# Shaping a nanobody against a Polaribacter plasmid stabilization protein

The target is a plasmid stabilization protein from the bacterium Polaribacter. Its binding site combines a patch of strands with neighbouring loops and a charged stretch of helix.

Target sequence: MKLKIIWTIKAENDLNSIFEKVKEMTLSENLAQNAVNEIFETSTNIHFTEQFQVDEFLGKPYRRIIVRNYKVIYISKNDKEILILHIFNTSQSPSKLLRE

Starting nanobody (VHH, 118 residues): QVKLEESGGGLVQAGGSLRLSCAASGRISSNYIMGWFRQTPGKERELVAAIFSIDDFTHYADSVKGRFTISRDNAKSTVYLQMNSLKPEDTAVYYCAAHDGDTDKSYWGPGTQVTVSS

A model of the two together, with the target as the first chain:
Amino acid sequence: MKLKIIWTIKAENDLNSIFEKVKEMTLSENLAQNAVNEIFETSTNIHFTEQFQVDEFLGKPYRRIIVRNYKVIYISKNDKEILILHIFNTSQSPSKLLRE
Amino acid sequence: QVKLEESGGGLVQAGGSLRLSCAASGRISSNYIMGWFRQTPGKERELVAAIFSIDDFTHYADSVKGRFTISRDNAKSTVYLQMNSLKPEDTAVYYCAAHDGDTDKSYWGPGTQVTVSS
Repeated sequence: MKLKIIWTIKAENDLNSIFEKVKEMTLSENLAQNAVNEIFETSTNIHFTEQFQVDEFLGKPYRRIIVRNYKVIYISKNDKEILILHIFNTSQSPSKLLRE
Repeated sequence: QVKLEESGGGLVQAGGSLRLSCAASGRISSNYIMGWFRQTPGKERELVAAIFSIDDFTHYADSVKGRFTISRDNAKSTVYLQMNSLKPEDTAVYYCAAHDGDTDKSYWGPGTQVTVSS
């Protein structure tokens, strides 16, 4: 069954903010677009509600996706709908966590 | 080491209000999530409300939306939960919690009892 992915206004604004920050940091619209595209595509390729881990701090029903240095928080509204709530930069990479 | 301590719990009539406070002591990074969780006997602890330090973005459980408001005072390292229109089903032990994004560590307060009588 295909899930409907619903982007909150907050999550859309988060993507825009990430685009502008990456563009400013790299002086490249292409790198900024690549970053946002990767976040967007990973977040819209959720095919079942339990595909990604429950967030360890927020707990159920909150789940998280890690893409590059970003964390995407989502919930299942019901068996058919996913709500993307928030996207933010983390200060820790997955490789840093594994090395410690 | 971060220590969290809640205050403001107690007994209140249905329809009433309470304001919970959570004071944080110790060092936490500038990138954190703070929140309130609650637990009734025999049930799992559930998130009530969370606030993100980066942009003050908030999340609320559906059962409390429109009635509860989370806020923070960055200068005092304090987080508040304003609880309005309280219902008997809001009765629980409320825990303050924080998650430090830089260290990936979580901290929990000892909890404060909120009892809403009908």

The target's strands supply Leu85, His86, Phe88 and Asn89, its loops supply Phe57, Leu58, Tyr62 and Ser91, and its helix carries Lys10 and Asp14. Numbering runs sequentially along each chain, and both chains happen to have a Phe57.

All structures and outcomes here are computed predictions, so real binding may differ. Each design makes one replacement in the best design so far.

## 1. Phe52Tyr

For the Phe52Tyr variant, we'd expect much stronger binding than the starting design's. Either ring at this CDR2 position rests against the target's His86 and Phe88. Elsewhere, binder His59 reaches target Leu58, while binder Asp55 loses its hydrogen bond to His86. Tyrosine's hydroxyl may suit the partly polar surroundings, but the contacts don't explain so large a gain. Tyr52 is carried forward.

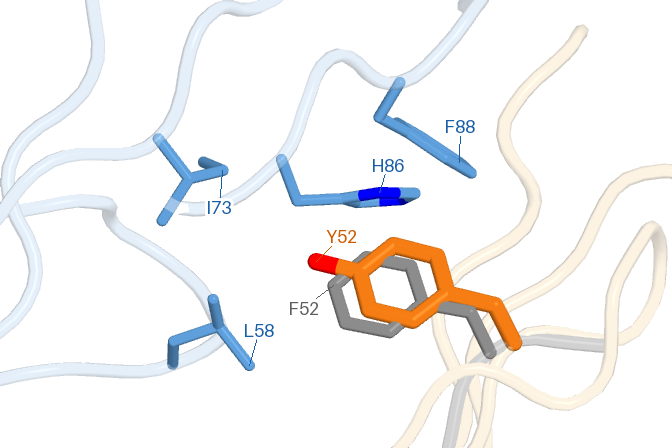
Phe52Tyr, with the old side chain in gray, the new one in orange, and target residues including His86 and Phe88 in blue. Throughout, dashed lines are the polar contacts of just the one model drawn; the discussion ignores those that don't recur across predictions.

## 2. Tyr52Asp

The predicted outcome for Tyr52Asp is a loss of affinity. The short, charged aspartate only grazes the target's His86 and Phe88, which the ring used to cover. Binder His59 picks up contact with His86, and binder Gly101 forms a backbone hydrogen bond with target Ser91, but these apparently cannot make up for the lost packing. Tyr52 stays.

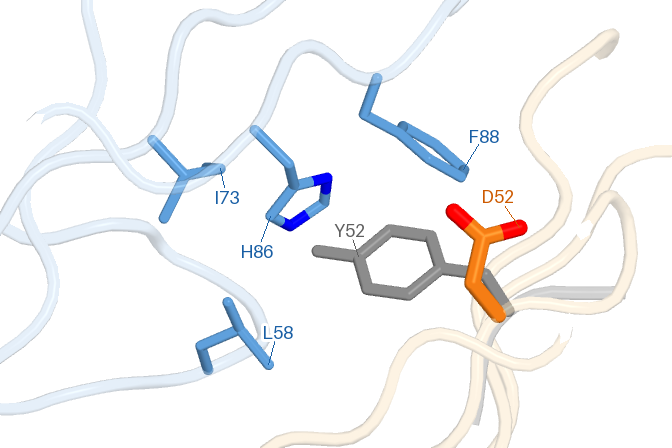
Tyr52Asp beside target Leu58, Ile73, His86 and Phe88.

## 3. Ser106Gly

The model says Ser106Gly greatly weakens the interface. Ser106, in CDR3, only brushes the target's Phe57, and glycine makes no lasting contact. So small a change in contact doesn't explain the result. Glycine's extra backbone freedom may loosen the loop, and serine is kept.

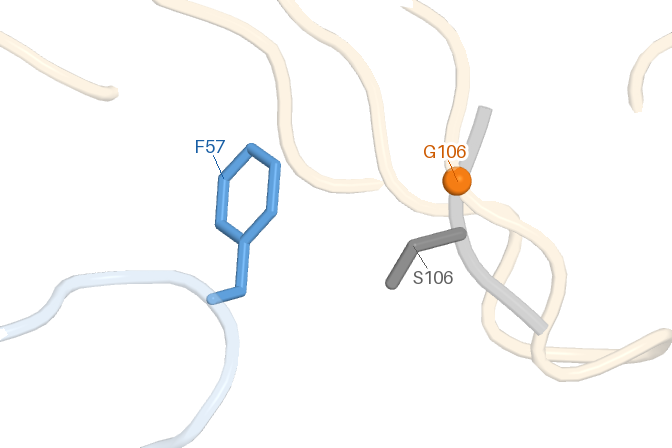
Ser106Gly near target Phe57.

## 4. Asp102Asn

According to the prediction, Asp102Asn makes the binder better at holding the target. This CDR3 aspartate skims target Ser91, whereas the uncharged asparagine has no consistent partner. Binder Asp55 meanwhile regains its hydrogen bond to target His86, so any benefit may be indirect. Asn102 joins Tyr52 in the best design so far.

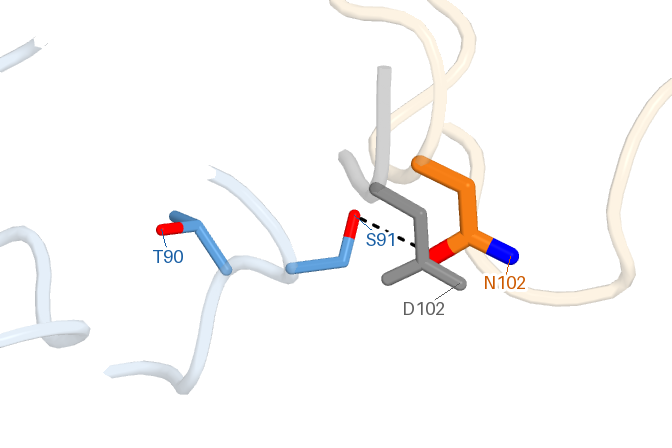
Asp102Asn near target Thr90 and Ser91.

## 5. Tyr52Lys

When binding is modelled for Tyr52Lys, the replacement hurts. Lysine hydrogen bonds to the backbone of target Ile87, but gives up the ring's packing on His86 and Phe88 and brings a positive charge near target Lys10. Those costs seem to outweigh gains elsewhere, including a salt bridge from binder Glu44 to target Lys60. The lysine is dropped.

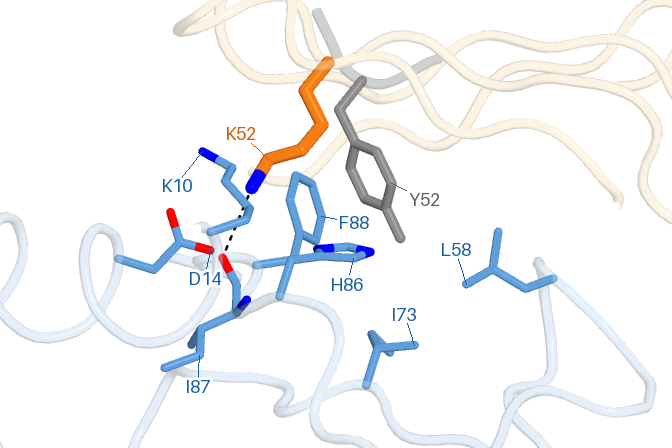
Tyr52Lys with target Lys10, His86, Ile87 and Phe88.

## 6. His59Tyr

In a word, the prediction for His59Tyr is better. This CDR2 histidine lies against the target's Leu58, Tyr62 and Leu85. Tyrosine keeps Leu58 and Tyr62 and trades Leu85 for His86, where it both packs and hydrogen bonds. Its longer reach probably helps it span the target's loop and strand.

Binder Ile33 also gains contact with target Phe88, and binder Tyr52 now hydrogen bonds to the backbone of target Asn89. Tyr59 is carried forward with Tyr52 and Asn102.

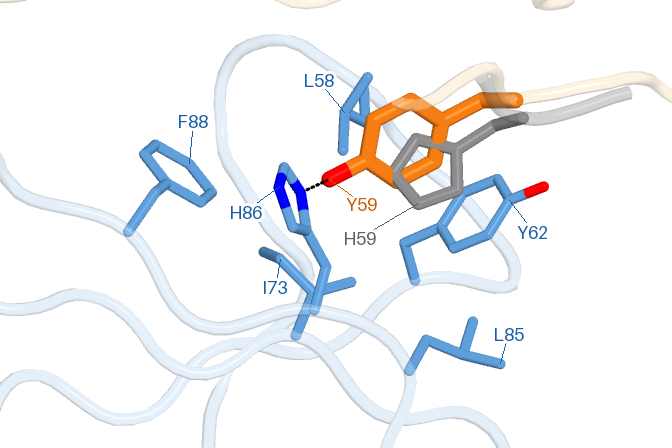
His59Tyr among target Leu58, Tyr62, Leu85 and His86.

## 7. Tyr59Ala

With Tyr59Ala, we'd expect binding to be far weaker than for the best design so far. The variant cannot be placed reliably on the target, so its contacts are unknown. A methyl group presumably cannot stand in for a side chain that spans target Leu58, Tyr62 and His86. Tyr59 remains.

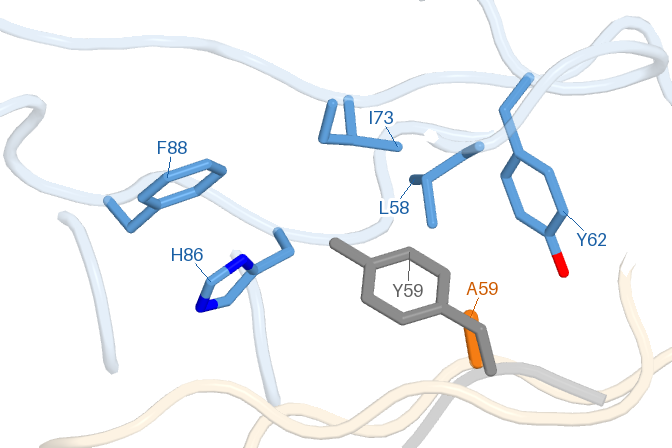
Tyr59Ala with target Leu58, Tyr62 and His86.

## 8. Phe57Leu

For the binder's Phe57Leu, the predicted outcome is a large loss of affinity. The CDR2 phenylalanine sits against target Lys10, Leu85 and His86, and leucine no longer reaches Leu85. Binder Asp55 and Tyr59 also lose their hydrogen bonds to His86, and binder Tyr52 loses its bond to target Asn89. The broad ring appears to help position its neighbours, and it is retained.

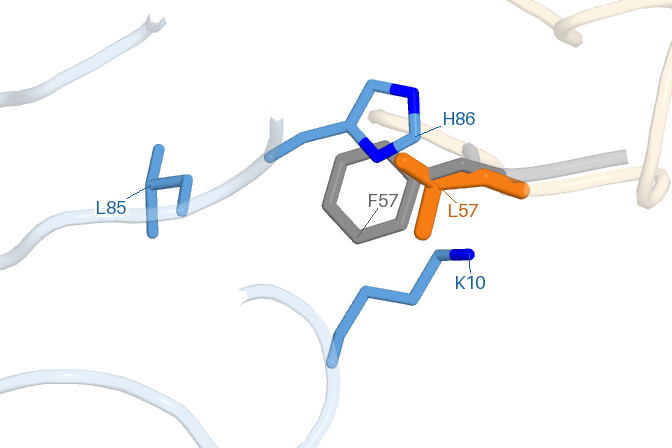
Binder Phe57Leu beside target Lys10, Leu85 and His86.

## 9. Ile33Ser

The model says Ile33Ser severely weakens the interface. Ile33, in CDR1, nestles against the target's Phe57 and Phe88, while the serine variant yields no trustworthy bound arrangement. A small polar side chain is probably a poor partner for those hydrophobic rings. Ile33 stays.

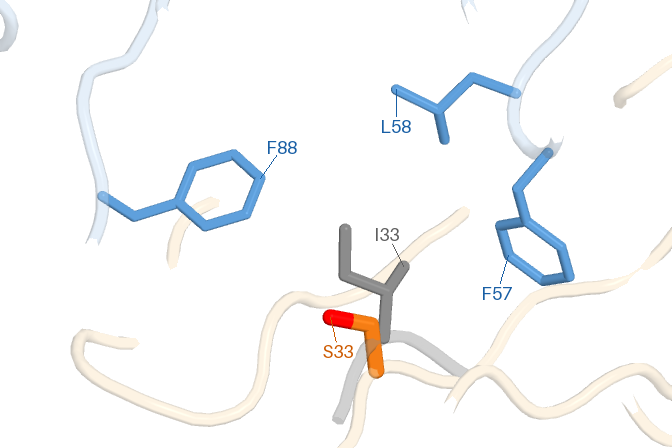
Ile33Ser, with the variant laid onto the earlier design's pose, near target Phe57, Leu58 and Phe88.

## 10. Ile33Leu

According to the prediction, Ile33Leu leaves the binder about as good at holding the target. Leucine keeps the contact with target Phe57 and lets go of Phe88. A hydrophobic side chain of the same size seems sufficient, even with different branching. With no clear gain, isoleucine is kept.

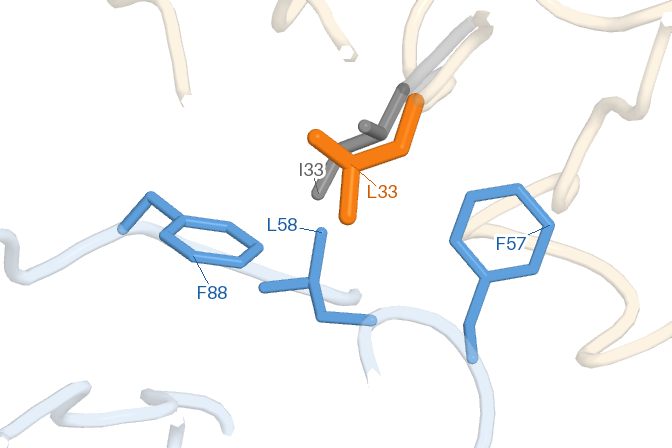
Ile33Leu beside target Phe57, Leu58 and Phe88.

## 11. Asn102Asp

In the computed evaluation, Asn102Asp neither helps nor hurts binding. Asparagine makes only glancing contact with target Ser91. The restored aspartate forms a backbone hydrogen bond there, and binder Gly101 forms one with target Thr90.

This reverses design 4 without an evident cost, which suggests that asparagine's advantage depends on context, since Tyr59 is now present. The best design so far keeps Asn102.

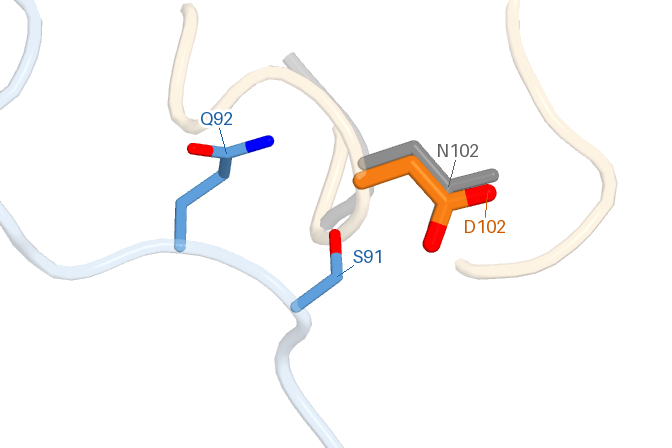
Asn102Asp near target Ser91 and Gln92.

## 12. Asp55Gln

Summed up briefly, predicted binding for Asp55Gln is much worse. Asp55, in CDR2, forms a salt bridge with target Lys10 and a hydrogen bond to His86, though it lies near the similarly charged target Asp14. Glutamine keeps the hydrogen bond but loses the salt bridge, and binder Tyr52 loses its bond to target Asn89. Attraction to Lys10 seems to matter more than repulsion from Asp14, and aspartate stays.

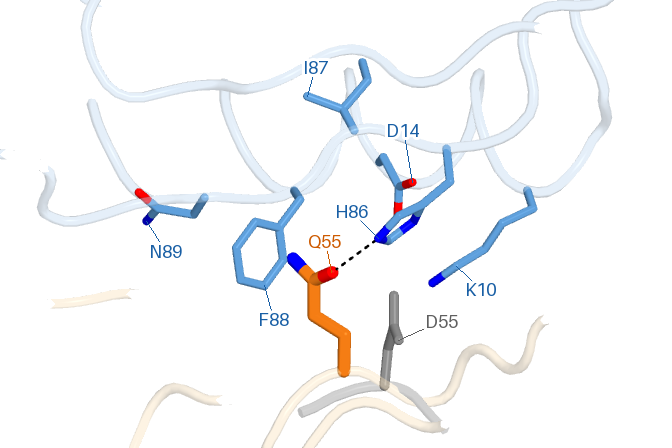
Asp55Gln with target Lys10, Asp14, His86 and Asn89.

## 13. Asp55Lys

For Asp55Lys, we'd expect much weaker binding than for the best design so far. No dependable placement on the target emerges. Lysine could in principle pair with target Asp14, but it would also turn attraction to Lys10 into repulsion, which plausibly dominates. The replacement is discarded.

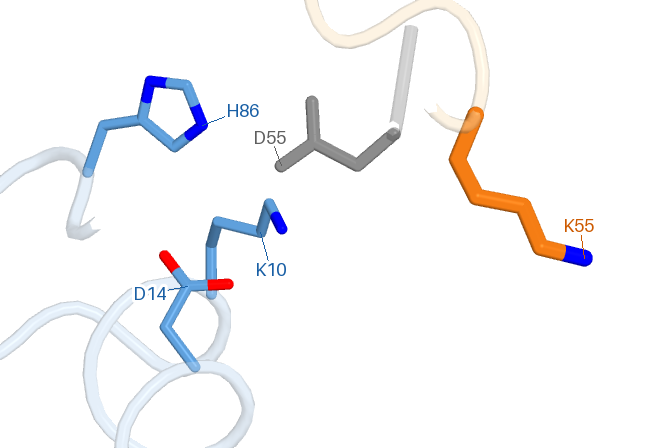
Asp55Lys, with the variant laid onto the earlier design's pose, near target Lys10, Asp14 and His86.

## 14. Tyr52Thr

The predicted outcome for Tyr52Thr is a steep loss of affinity. Threonine still touches target His86, but loses the packing on Phe88 and the hydrogen bond to Asn89's backbone. Its hydroxyl probably sits too close to the binder's main chain to do tyrosine's job. Tyr52 remains.

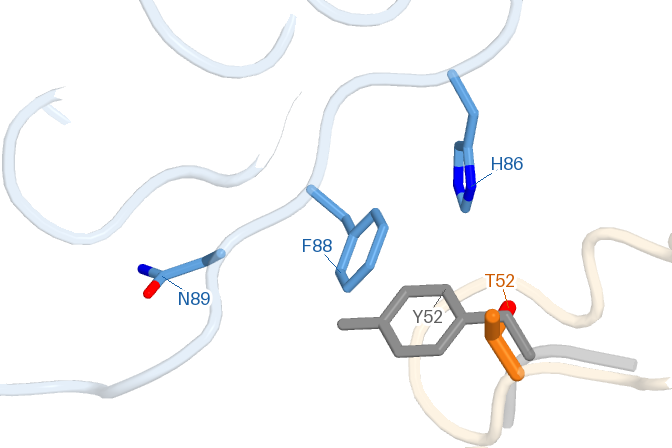
Tyr52Thr beside target His86, Phe88 and Asn89.

## 15. Tyr52Leu

The model says Tyr52Leu sharply weakens the interface. Leucine contacts both target His86 and Phe88, but cannot hydrogen bond to Asn89, and Phe88 exchanges binder Ile33 for Ile54 as a partner. Hydrophobic bulk alone seems insufficient. Together with phenylalanine and threonine, this points to a preference for ring and hydroxyl combined, and tyrosine is kept.

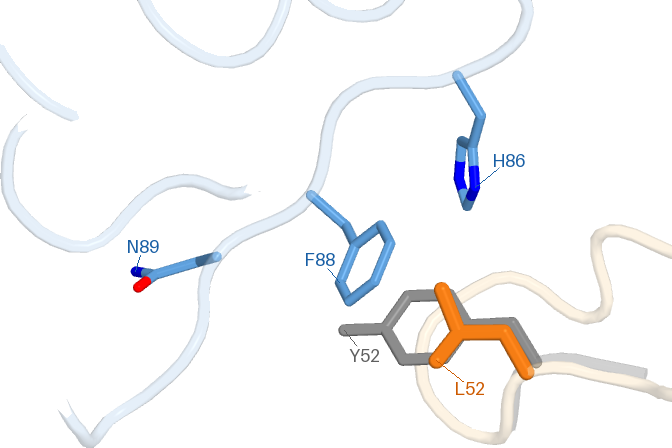
Tyr52Leu beside target His86, Phe88 and Asn89.

## 16. Ile33Gln

According to the prediction, Ile33Gln makes the binder far worse at holding the target. Its position is too uncertain for contacts to be read. Glutamine has more bulk than serine yet also fares badly, suggesting that the target's Phe57 and Phe88 need a nonpolar partner. Isoleucine is retained.

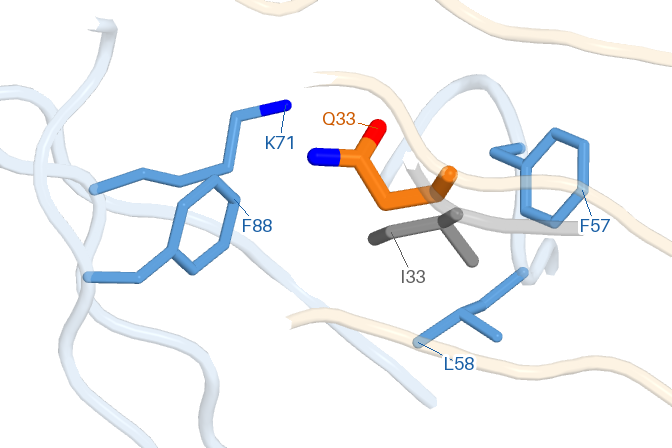
Ile33Gln with target Phe57, Leu58, Lys71 and Phe88.

## 17. Phe57Asn

When modelled, the binder's Phe57Asn replacement hurts binding badly. Asparagine swaps packing on target Lys10, Leu85 and His86 for hydrogen bonds to Lys10 and Asp14, and the nanobody shifts on the target. Binder Asp55 loses its salt bridge, and binder Asn31 and Tyr52 lose their bonds to target Asn89's backbone. The new polar contacts, even with fresh packing elsewhere, look like a poor trade for the ring, which stays.

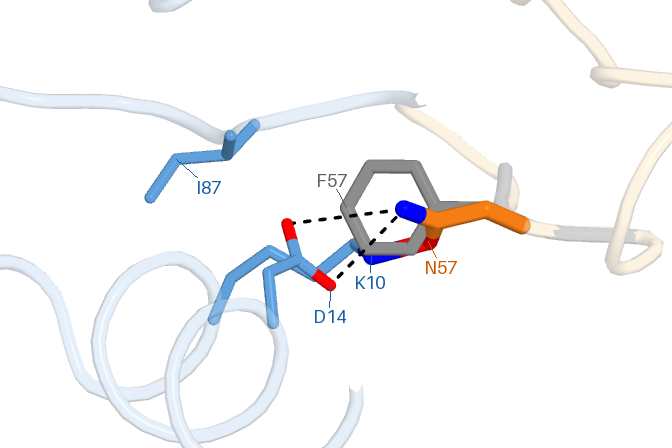
Binder Phe57Asn, with the old binder laid onto the new pose, near target Lys10, Asp14 and Ile87.

## 18. Asp55Ser

The short verdict on Asp55Ser is far worse predicted binding. Serine scarcely reaches target Lys10 and makes neither the salt bridge nor the bond to His86. Binder Tyr52 and Tyr59 lose their hydrogen bonds to the target too. As with glutamine and lysine, the missing negative charge is a likely cause. Asp55 is kept.

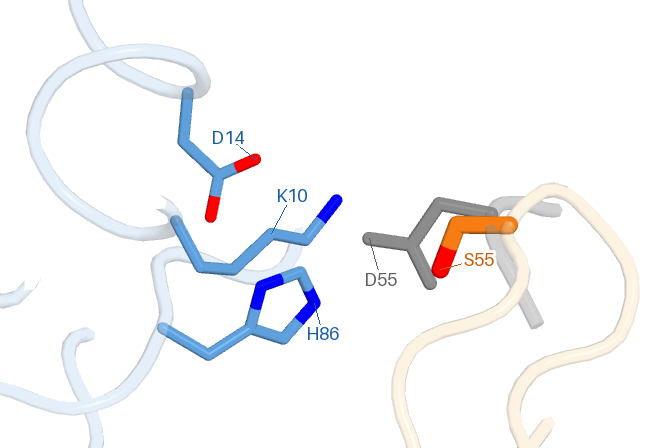
Asp55Ser beside target Lys10, Asp14 and His86.

## 19. Ile33Trp

For Ile33Trp, we'd expect binding far below that of the best design so far. Tryptophan meets the same target residues as isoleucine, Phe57 and Phe88, so the contacts don't explain the drop. Its much larger ring system may fit the space poorly. Ile33 stays.

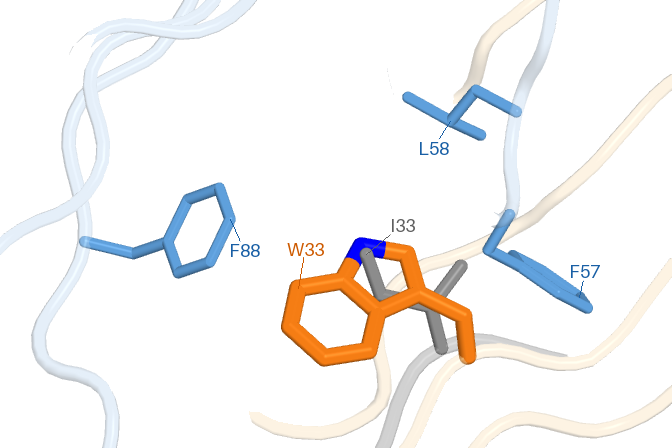
Ile33Trp beside target Phe57, Leu58 and Phe88.

## What this target wants from a binder

The best design overall carries Phe52Tyr, His59Tyr and Asp102Asn. It is predicted to bind far better than the starting nanobody, with a confidently modelled interface.

Final sequence: QVKLEESGGGLVQAGGSLRLSCAASGRISSNYIMGWFRQTPGKERELVAAIYSIDDFTYYADSVKGRFTISRDNAKSTVYLQMNSLKPEDTAVYYCAAHDGNTDKSYWGPGTQVTVSS

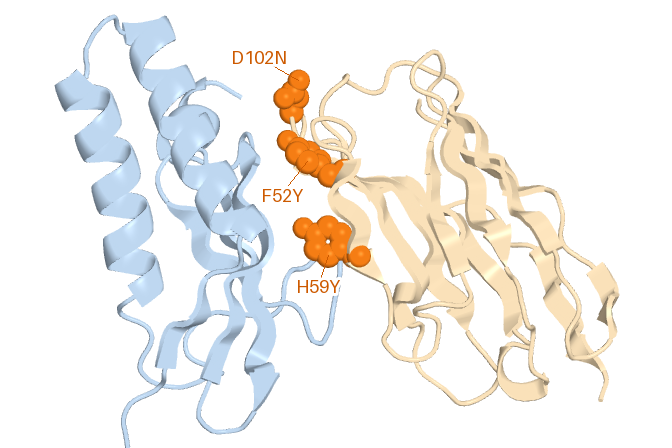
The final complex, with the target in pale blue, the binder in pale orange, and side chains that differ from the start as orange spheres.

The predictions favor an aromatic CDR2 gathered around the target's His86. Tyrosine suits binder position 52, where it covers target His86 and Phe88 and bonds to Asn89's backbone, and position 59, where it links target Leu58 and Tyr62 to His86. Binder position 57 favors phenylalanine against target Lys10, Leu85 and His86. Beside these rings, position 55 favors a negatively charged aspartate paired with target Lys10.

In CDR1, position 33 favors a medium-sized aliphatic side chain, isoleucine or leucine, against the target's Phe57. Binder Phe37, Ala97 and His99 also pack on that ring, though none was varied. In CDR3, position 102 accepts asparagine or aspartate in the final context, and position 106 favors serine over glycine.

The predictions argue against exchanging the CDR2 rings for nonaromatic side chains, placing lysine near the target's Lys10, removing the charge at binder position 55, or making position 33 polar or very bulky. They also suggest that a new hydrogen bond is little compensation here when it costs a well-placed ring.